The starting design, a 93-residue minibinder, lay with its first two helices against a bacterial YbaK/aminoacyl-tRNA synthetase-associated domain-containing protein.

Target sequence: MKSVRELKQKKISFSLNKHSGDAYKASEASRELGLKLSQIVKSILLGDKNGHTVLVLLPGDKKIDVQKVRRQSGFAKLRLADPKIVLAVSGYQVGLVTPFGLTKSIPIFIDQTILNYDEVGISSGETGLEIILNPNELLKATLGLIGDFVQQ

Starting binder sequence: SDEVEKKIAQYIYAARKAKNVKLVENLLKGFQLTMEDLDIREKAIKLARKEFRKEIEEHKDEFTPEALKKFLKKVDEEFDKAEKEVEKEKKKQ

The two are predicted to dock like this:
């Protein structure tokens, strides 16, 4: 599993938790892992017509603010990427995207409120497996840029 | 390393395009939170400053002279703070 292989190579501290395998929603992952919805990290790929792509990590109880991402990324026309682009850029299916083991190196933006917890849950890229780690380990693994990327 | 350099360049591009000092501040906070080795952190800060100066020189026509001076001053202040903090931590070792 390329996500876990990358985390191990980078010497990231994490654990794997198994669940029912049908949970594509942050609310289902929250229930199965015993974490608050705000401790579940969603990974959303944005792209534009010029082929620029970025990945945004945000809490499960928040909605992405695409305008904030546009202003802070320097790409004024970002929108949700189509599933074909998600697969080609990330190497993961929609609903299973994770920042670890991405096919292409892209900018990663991390919402600042993710840092408020000792543990967060994030997709492994495979159904039925979630990665649990400290947000500072998530930041170390991704070299993501911290900021404000969510609707109020 | 190549990944660190690539990410720094991507984020410095974003900071210039957005004309947003906060993005530089947050990049430097990320170094502080993730780079326990002070020599590695110092090198990352210096690399980010070098990328910033390169990006500004290549795109200075996108600023008025006054806006450029103000942006440079604020960003250099953030880099100076980060370097001083590293030097202070090194002296405690």

In binder helix 1, Tyr11 rested among target Pro107, Phe109 and residues 143–145, hydrogen bonding to the backbone of Ile108 and Leu143. Binder Lys7 bonded to the target's Ile106 backbone, and binder Glu3 formed a salt bridge with target Lys10. Helix 2 ran from target Gln72 past Leu145 and Ile146 to Leu139 and Lys140. All structures and changes in binding came from computation, not measurement. Each mutant was built on, and compared with, the best design so far, the incumbent.

Following K7W+N26A+L33F, the binder was predicted to bind much less tightly. No reliable pose emerged, so the new contacts were unknown. The original binder residues had hydrogen bonded to the backbone of target Ile106 (Lys7) and Ile146 (Asn26), and touched target Leu139 (Leu33).

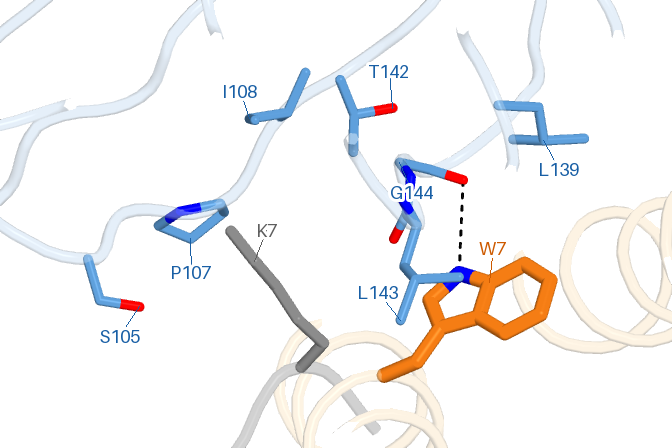
K7W near target Pro107, Ile108 and Leu143, with the old side chain gray, the new one orange and target residues blue. Throughout, dashed lines are the polar contacts of just the one model drawn; only those that persist from model to model count as bonds in the text.

Relative to the incumbent, K7H+Y13E+N26V probably bound far worse, and it could not be placed with confidence. Besides replacing the same hydrogen-bonding residues, it exchanged the ring of binder Tyr13, which had met target Phe75, for a carboxylate. The effects could not be separated.

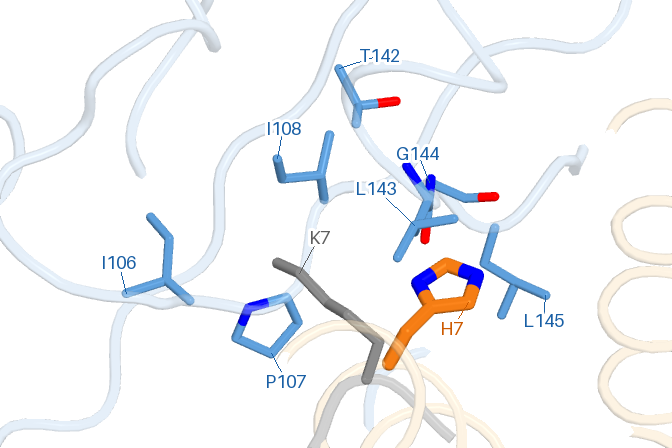
K7H, laid onto the earlier design's pose, near target Ile106, Thr142 and Leu143.

K6E+Y13E weakened predicted affinity. Binder Glu6 hydrogen bonded to target Ser105, which Lys6 had simply leaned against. However, binder Glu13 found no lasting partner, and binder Lys17 left target Gly74. Losing the aromatic contact with target Phe75 may have outweighed the new bond.

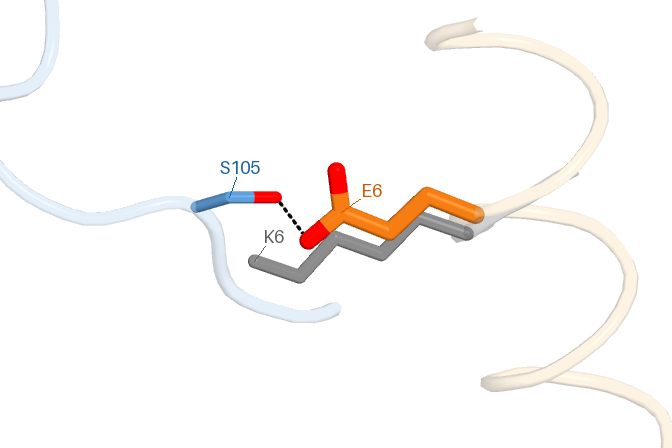
K6E beside target Ser105.

The computed verdict on Q10H+Y11V+A14T was sharply reduced binding, without a dependable pose. In helix 1, Gln10 had touched target Pro107, and Ala14 target Ser73. Valine has neither the reach nor the hydroxyl of binder Tyr11, making that substitution a plausible but unisolated cause.

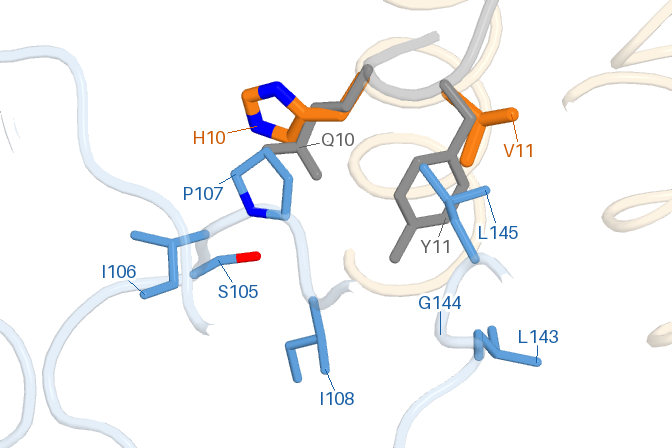
Y11V and Q10H near target Pro107, Ile108, Leu143 and Leu145.

With K7I+N20T, the modelled complex seemed far more loosely bound, and its arrangement was uncertain. Binder Asn20, in a loop, had only grazed target Gln72. Suspicion therefore fell on binder position 7, where isoleucine cannot donate a side-chain hydrogen bond to the target backbone.

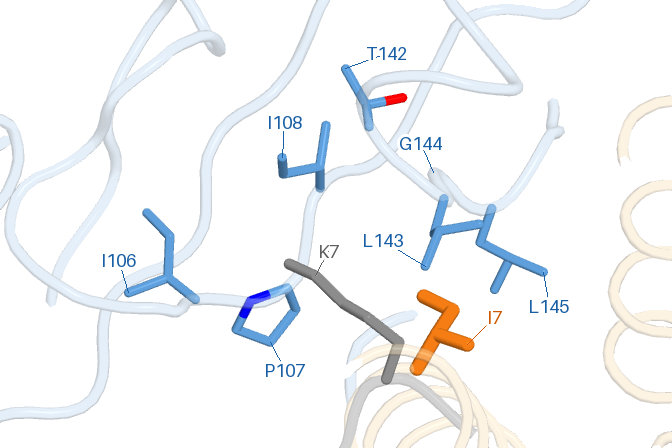
K7I, laid onto the earlier design's pose, near target Ile106 and Leu143.

Following Y13L+K17T+A18W, the target was expected to be bound much worse than by the incumbent. No credible pose was found. Shorter side chains replaced those touching target Phe75 and Gly74, while a bulky indole replaced an alanine that had brushed target Arg71 and Gln72. Lost contact or crowding could have been responsible.

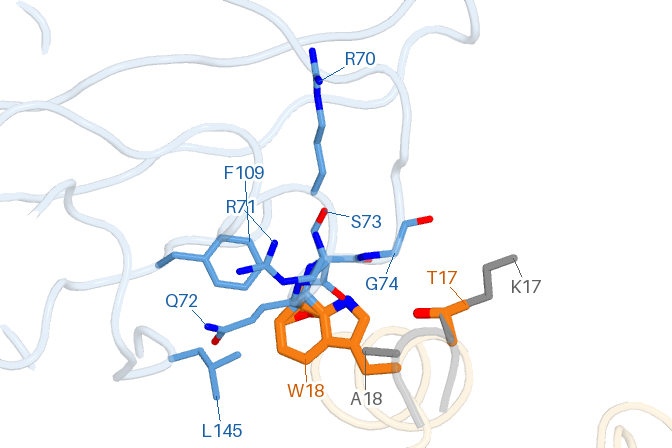
A18W and K17T near target Arg71, Gln72 and Gly74.

After K7W+K17H, the binder was predicted to hold the target less tightly. Binder Trp7 traded the bond to target Ile106 for backbone bonds to Leu143 and Gly144, and reached Leu139. Binder His17 only skimmed target Arg71 and Gly74. The pose shifted, breaking the salt bridge and drawing binder Gln10 and Tyr11 off target Pro107, which suggested that the indole fitted only at its neighbours' expense.

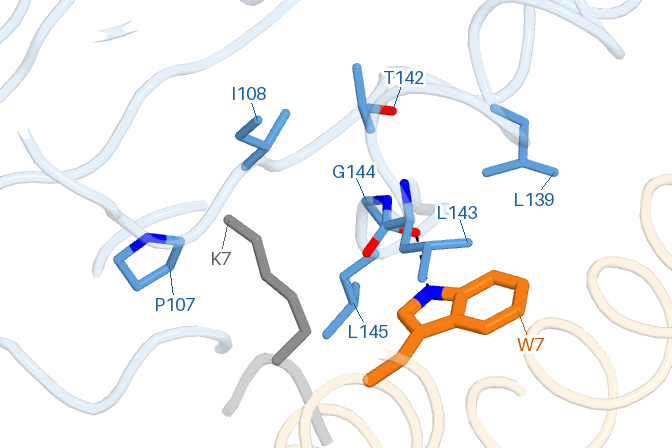
K7W near target Leu139, Leu143 and Gly144.

Compared with the incumbent, K6E+K22E+G30T probably bound far better, and it became the new incumbent. Gly30 in helix 2 had scarcely reached target Leu139. Thr30 nestled against target Leu139 and Leu143 and hydrogen bonded to the Gly144 backbone, as suits a side chain bearing both a methyl and a hydroxyl. Binder Glu6 stayed against target Ser105, to which binder Gln10 gained a bond, while binder position 22 made no stable contact before or after. Thr30 was the likeliest contributor, although it was not tested alone.

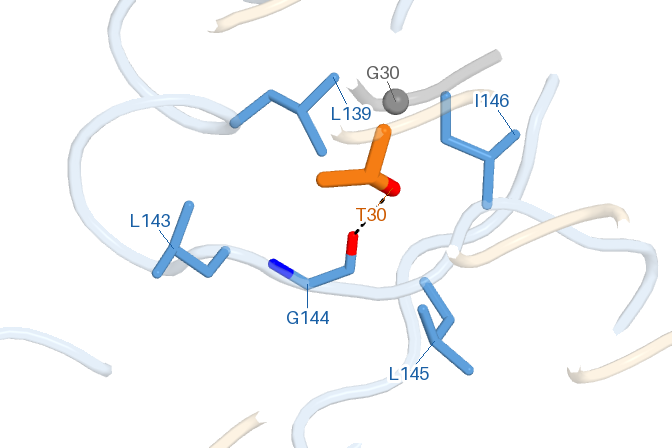
G30T near target Leu139, Leu143 and Gly144.

E3D+Q10E+T30S greatly weakened computed affinity. Binder Asp3 kept the salt bridge, but binder Glu10 lost the glutamine's bonds to target Ser105. Binder Ser30 still bonded to target Gly144 yet no longer touched Leu139 or Leu143. Both the threonine methyl and the glutamine amide may therefore have mattered.

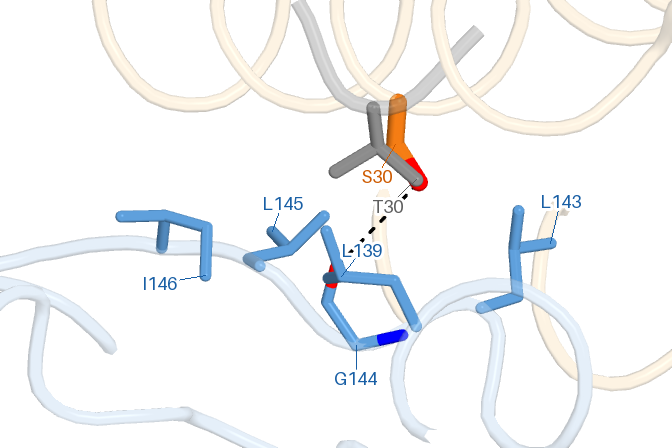
T30S near target Leu139, Leu143 and Gly144.

For K17M+N26Y+T34D, the predicted verdict was much reduced binding, with no trustworthy pose. Binder Lys17 had lain along target Gly74 and Phe75, and binder Asn26 had bonded to target Ile146. Tyrosine may have been too large there, and aspartate a poor substitute for binder Thr34 beside nonpolar target Leu139, despite the neighbouring Lys140.

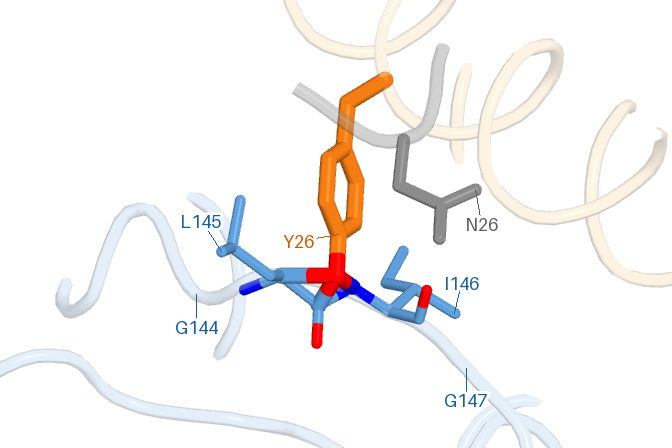
N26Y near target Leu145 and Ile146.

With A14M+N26A, the modelled complex seemed more tightly bound, and both substitutions were carried forward. Whereas binder Ala14 had touched only target Ser73, Met14 also reached Phe75, Pro107 and Phe109, a hydrophobic patch suited to a long, flexible side chain. Binder Ala26 gave up the bond to target Ile146 and settled against Leu145, while binder Asn20 gained a bond to target Gln72. The gain plausibly came from better filling of the patch. The Asn26 bond was evidently dispensable here, so N26A need not have caused the earlier loss with K7W+N26A+L33F.

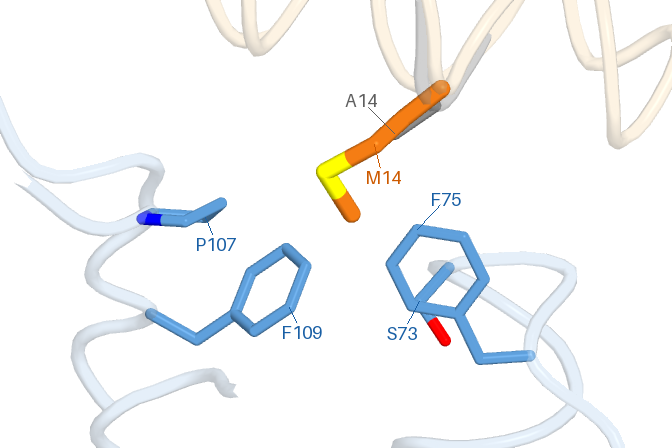
A14M among target Ser73, Phe75, Pro107 and Phe109.

Following E3D+L23F+L33Y, the target was predicted to be held far more weakly than by the incumbent. Binder Asp3 preserved the salt bridge. In helix 2, Phe23 added target Ser73 and Leu145 to the leucine's partners, Gln72 and Phe109, and Tyr33 added target Ile146 to Leu139. Binder Asn20 lost a bond to target Gln72, but the contacts did not explain so large a decline.

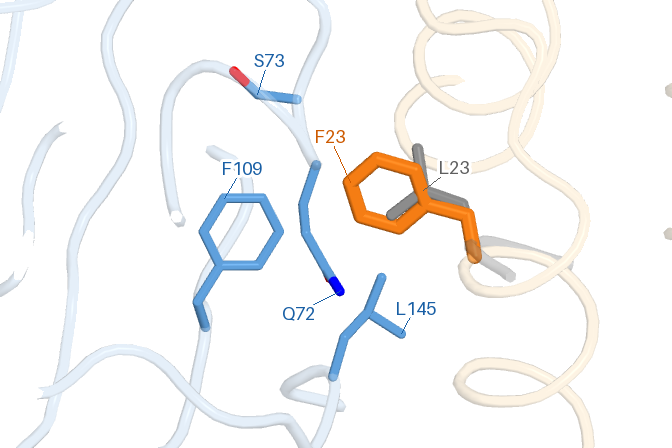
L23F among target Gln72, Ser73, Phe109 and Leu145.

Relative to the incumbent, E6N+K17W+T34N probably bound much worse. Binder Trp17 extended beyond target Phe75 to His52 and Gly74, and binder Asn34, still beside target Leu139, gained Leu143 and a bond to the Lys140 backbone. Meanwhile, binder Asn6 lost target Ser105, binder Thr30 lost target Leu139, and an Asn20 bond to target Gln72 disappeared. New contacts at the edges apparently did not compensate.

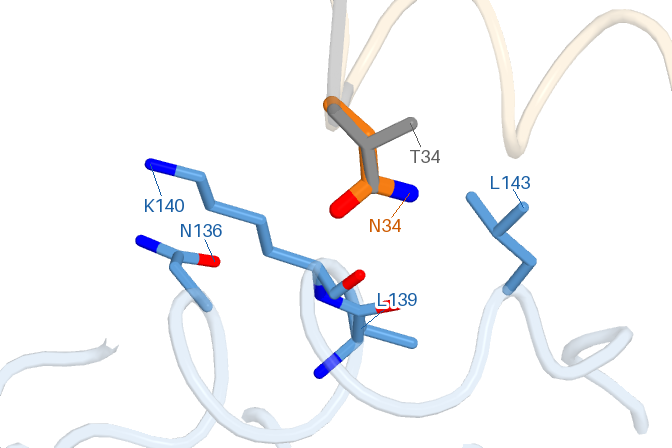
T34N near target Leu139, Lys140 and Leu143.

E3F+K7F strongly lowered predicted affinity. Binder Phe3 lay against target Lys10, Thr142 and Leu143 but could not form the salt bridge. Binder Phe7 lost the bond to target Ile106 and made only glancing contacts. This end of helix 1 appeared to need polar groups more than added hydrophobic surface.

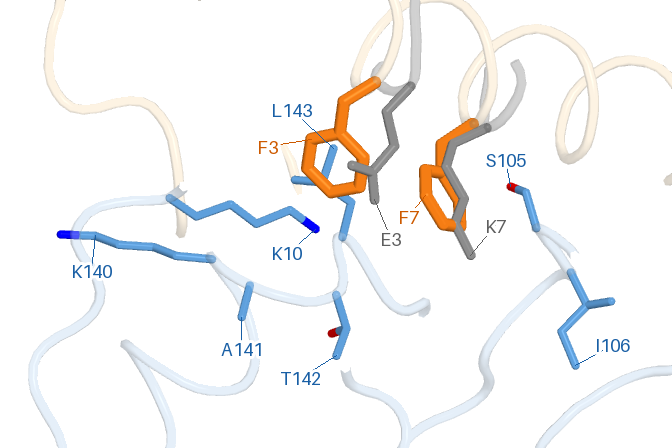
E3F and K7F near target Lys10, Ile106, Thr142 and Leu143.

The computed verdict on E22R+L27W was reduced binding. Binder Arg22, like the glutamate, merely grazed target Gln72. Binder Trp27 made less contact with target Leu145 than the leucine had, and backbone bonds from binder Tyr11 to target Ile108 and binder Asn20 to target Gln72 were lost. The indole may have fitted poorly and disturbed the surrounding interface.

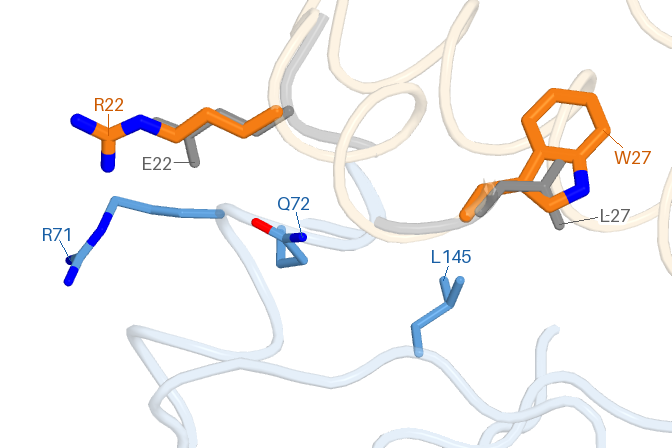
L27W and E22R near target Arg71, Gln72 and Leu145.

The best design overall carried K6E+A14M+K22E+N26A+G30T. It was predicted to bind far better than the starting design, through a confidently modelled interface.

Final binder sequence: SDEVEEKIAQYIYMARKAKNVELVEALLKTFQLTMEDLDIREKAIKLARKEFRKEIEEHKDEFTPEALKKFLKKVDEEFDKAEKEVEKEKKKQ

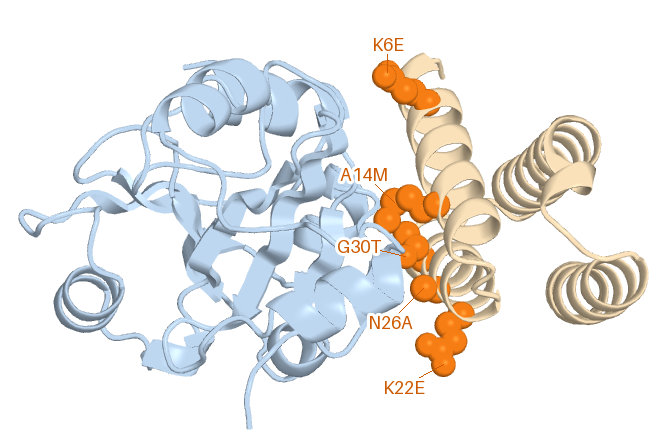
The whole final complex, with the target pale blue, the binder pale orange and side chains that differ from the start as orange spheres.

The predictions favored a binder that covered the target's hydrophobic patches while hydrogen bonding to the exposed backbone beside them, although substitutions were always tested in groups. In helix 1, this meant a long donor at position 7 (Lys) for target Ile106, an amide at 10 (Gln) for Ser105, and tyrosine at 11 for Pro107, Leu145 and the backbone of Ile108 and Leu143. An acid at 3 suited target Lys10, an aromatic ring at 13 suited Phe75, and methionine at 14 filled the patch around Phe109. In helix 2, they favored threonine at 30 for target Leu139, Leu143 and Gly144, alanine at 26, leucines at 23, 27 and 33, and threonine at 34.

The predictions argued against replacing binder Lys7 or Lys17, shortening Tyr11, Tyr13 or Thr30, and putting aromatic residues into the contact face of helix 2. Every mutant containing such a substitution was computed to bind worse, even when the new side chain touched more of the target.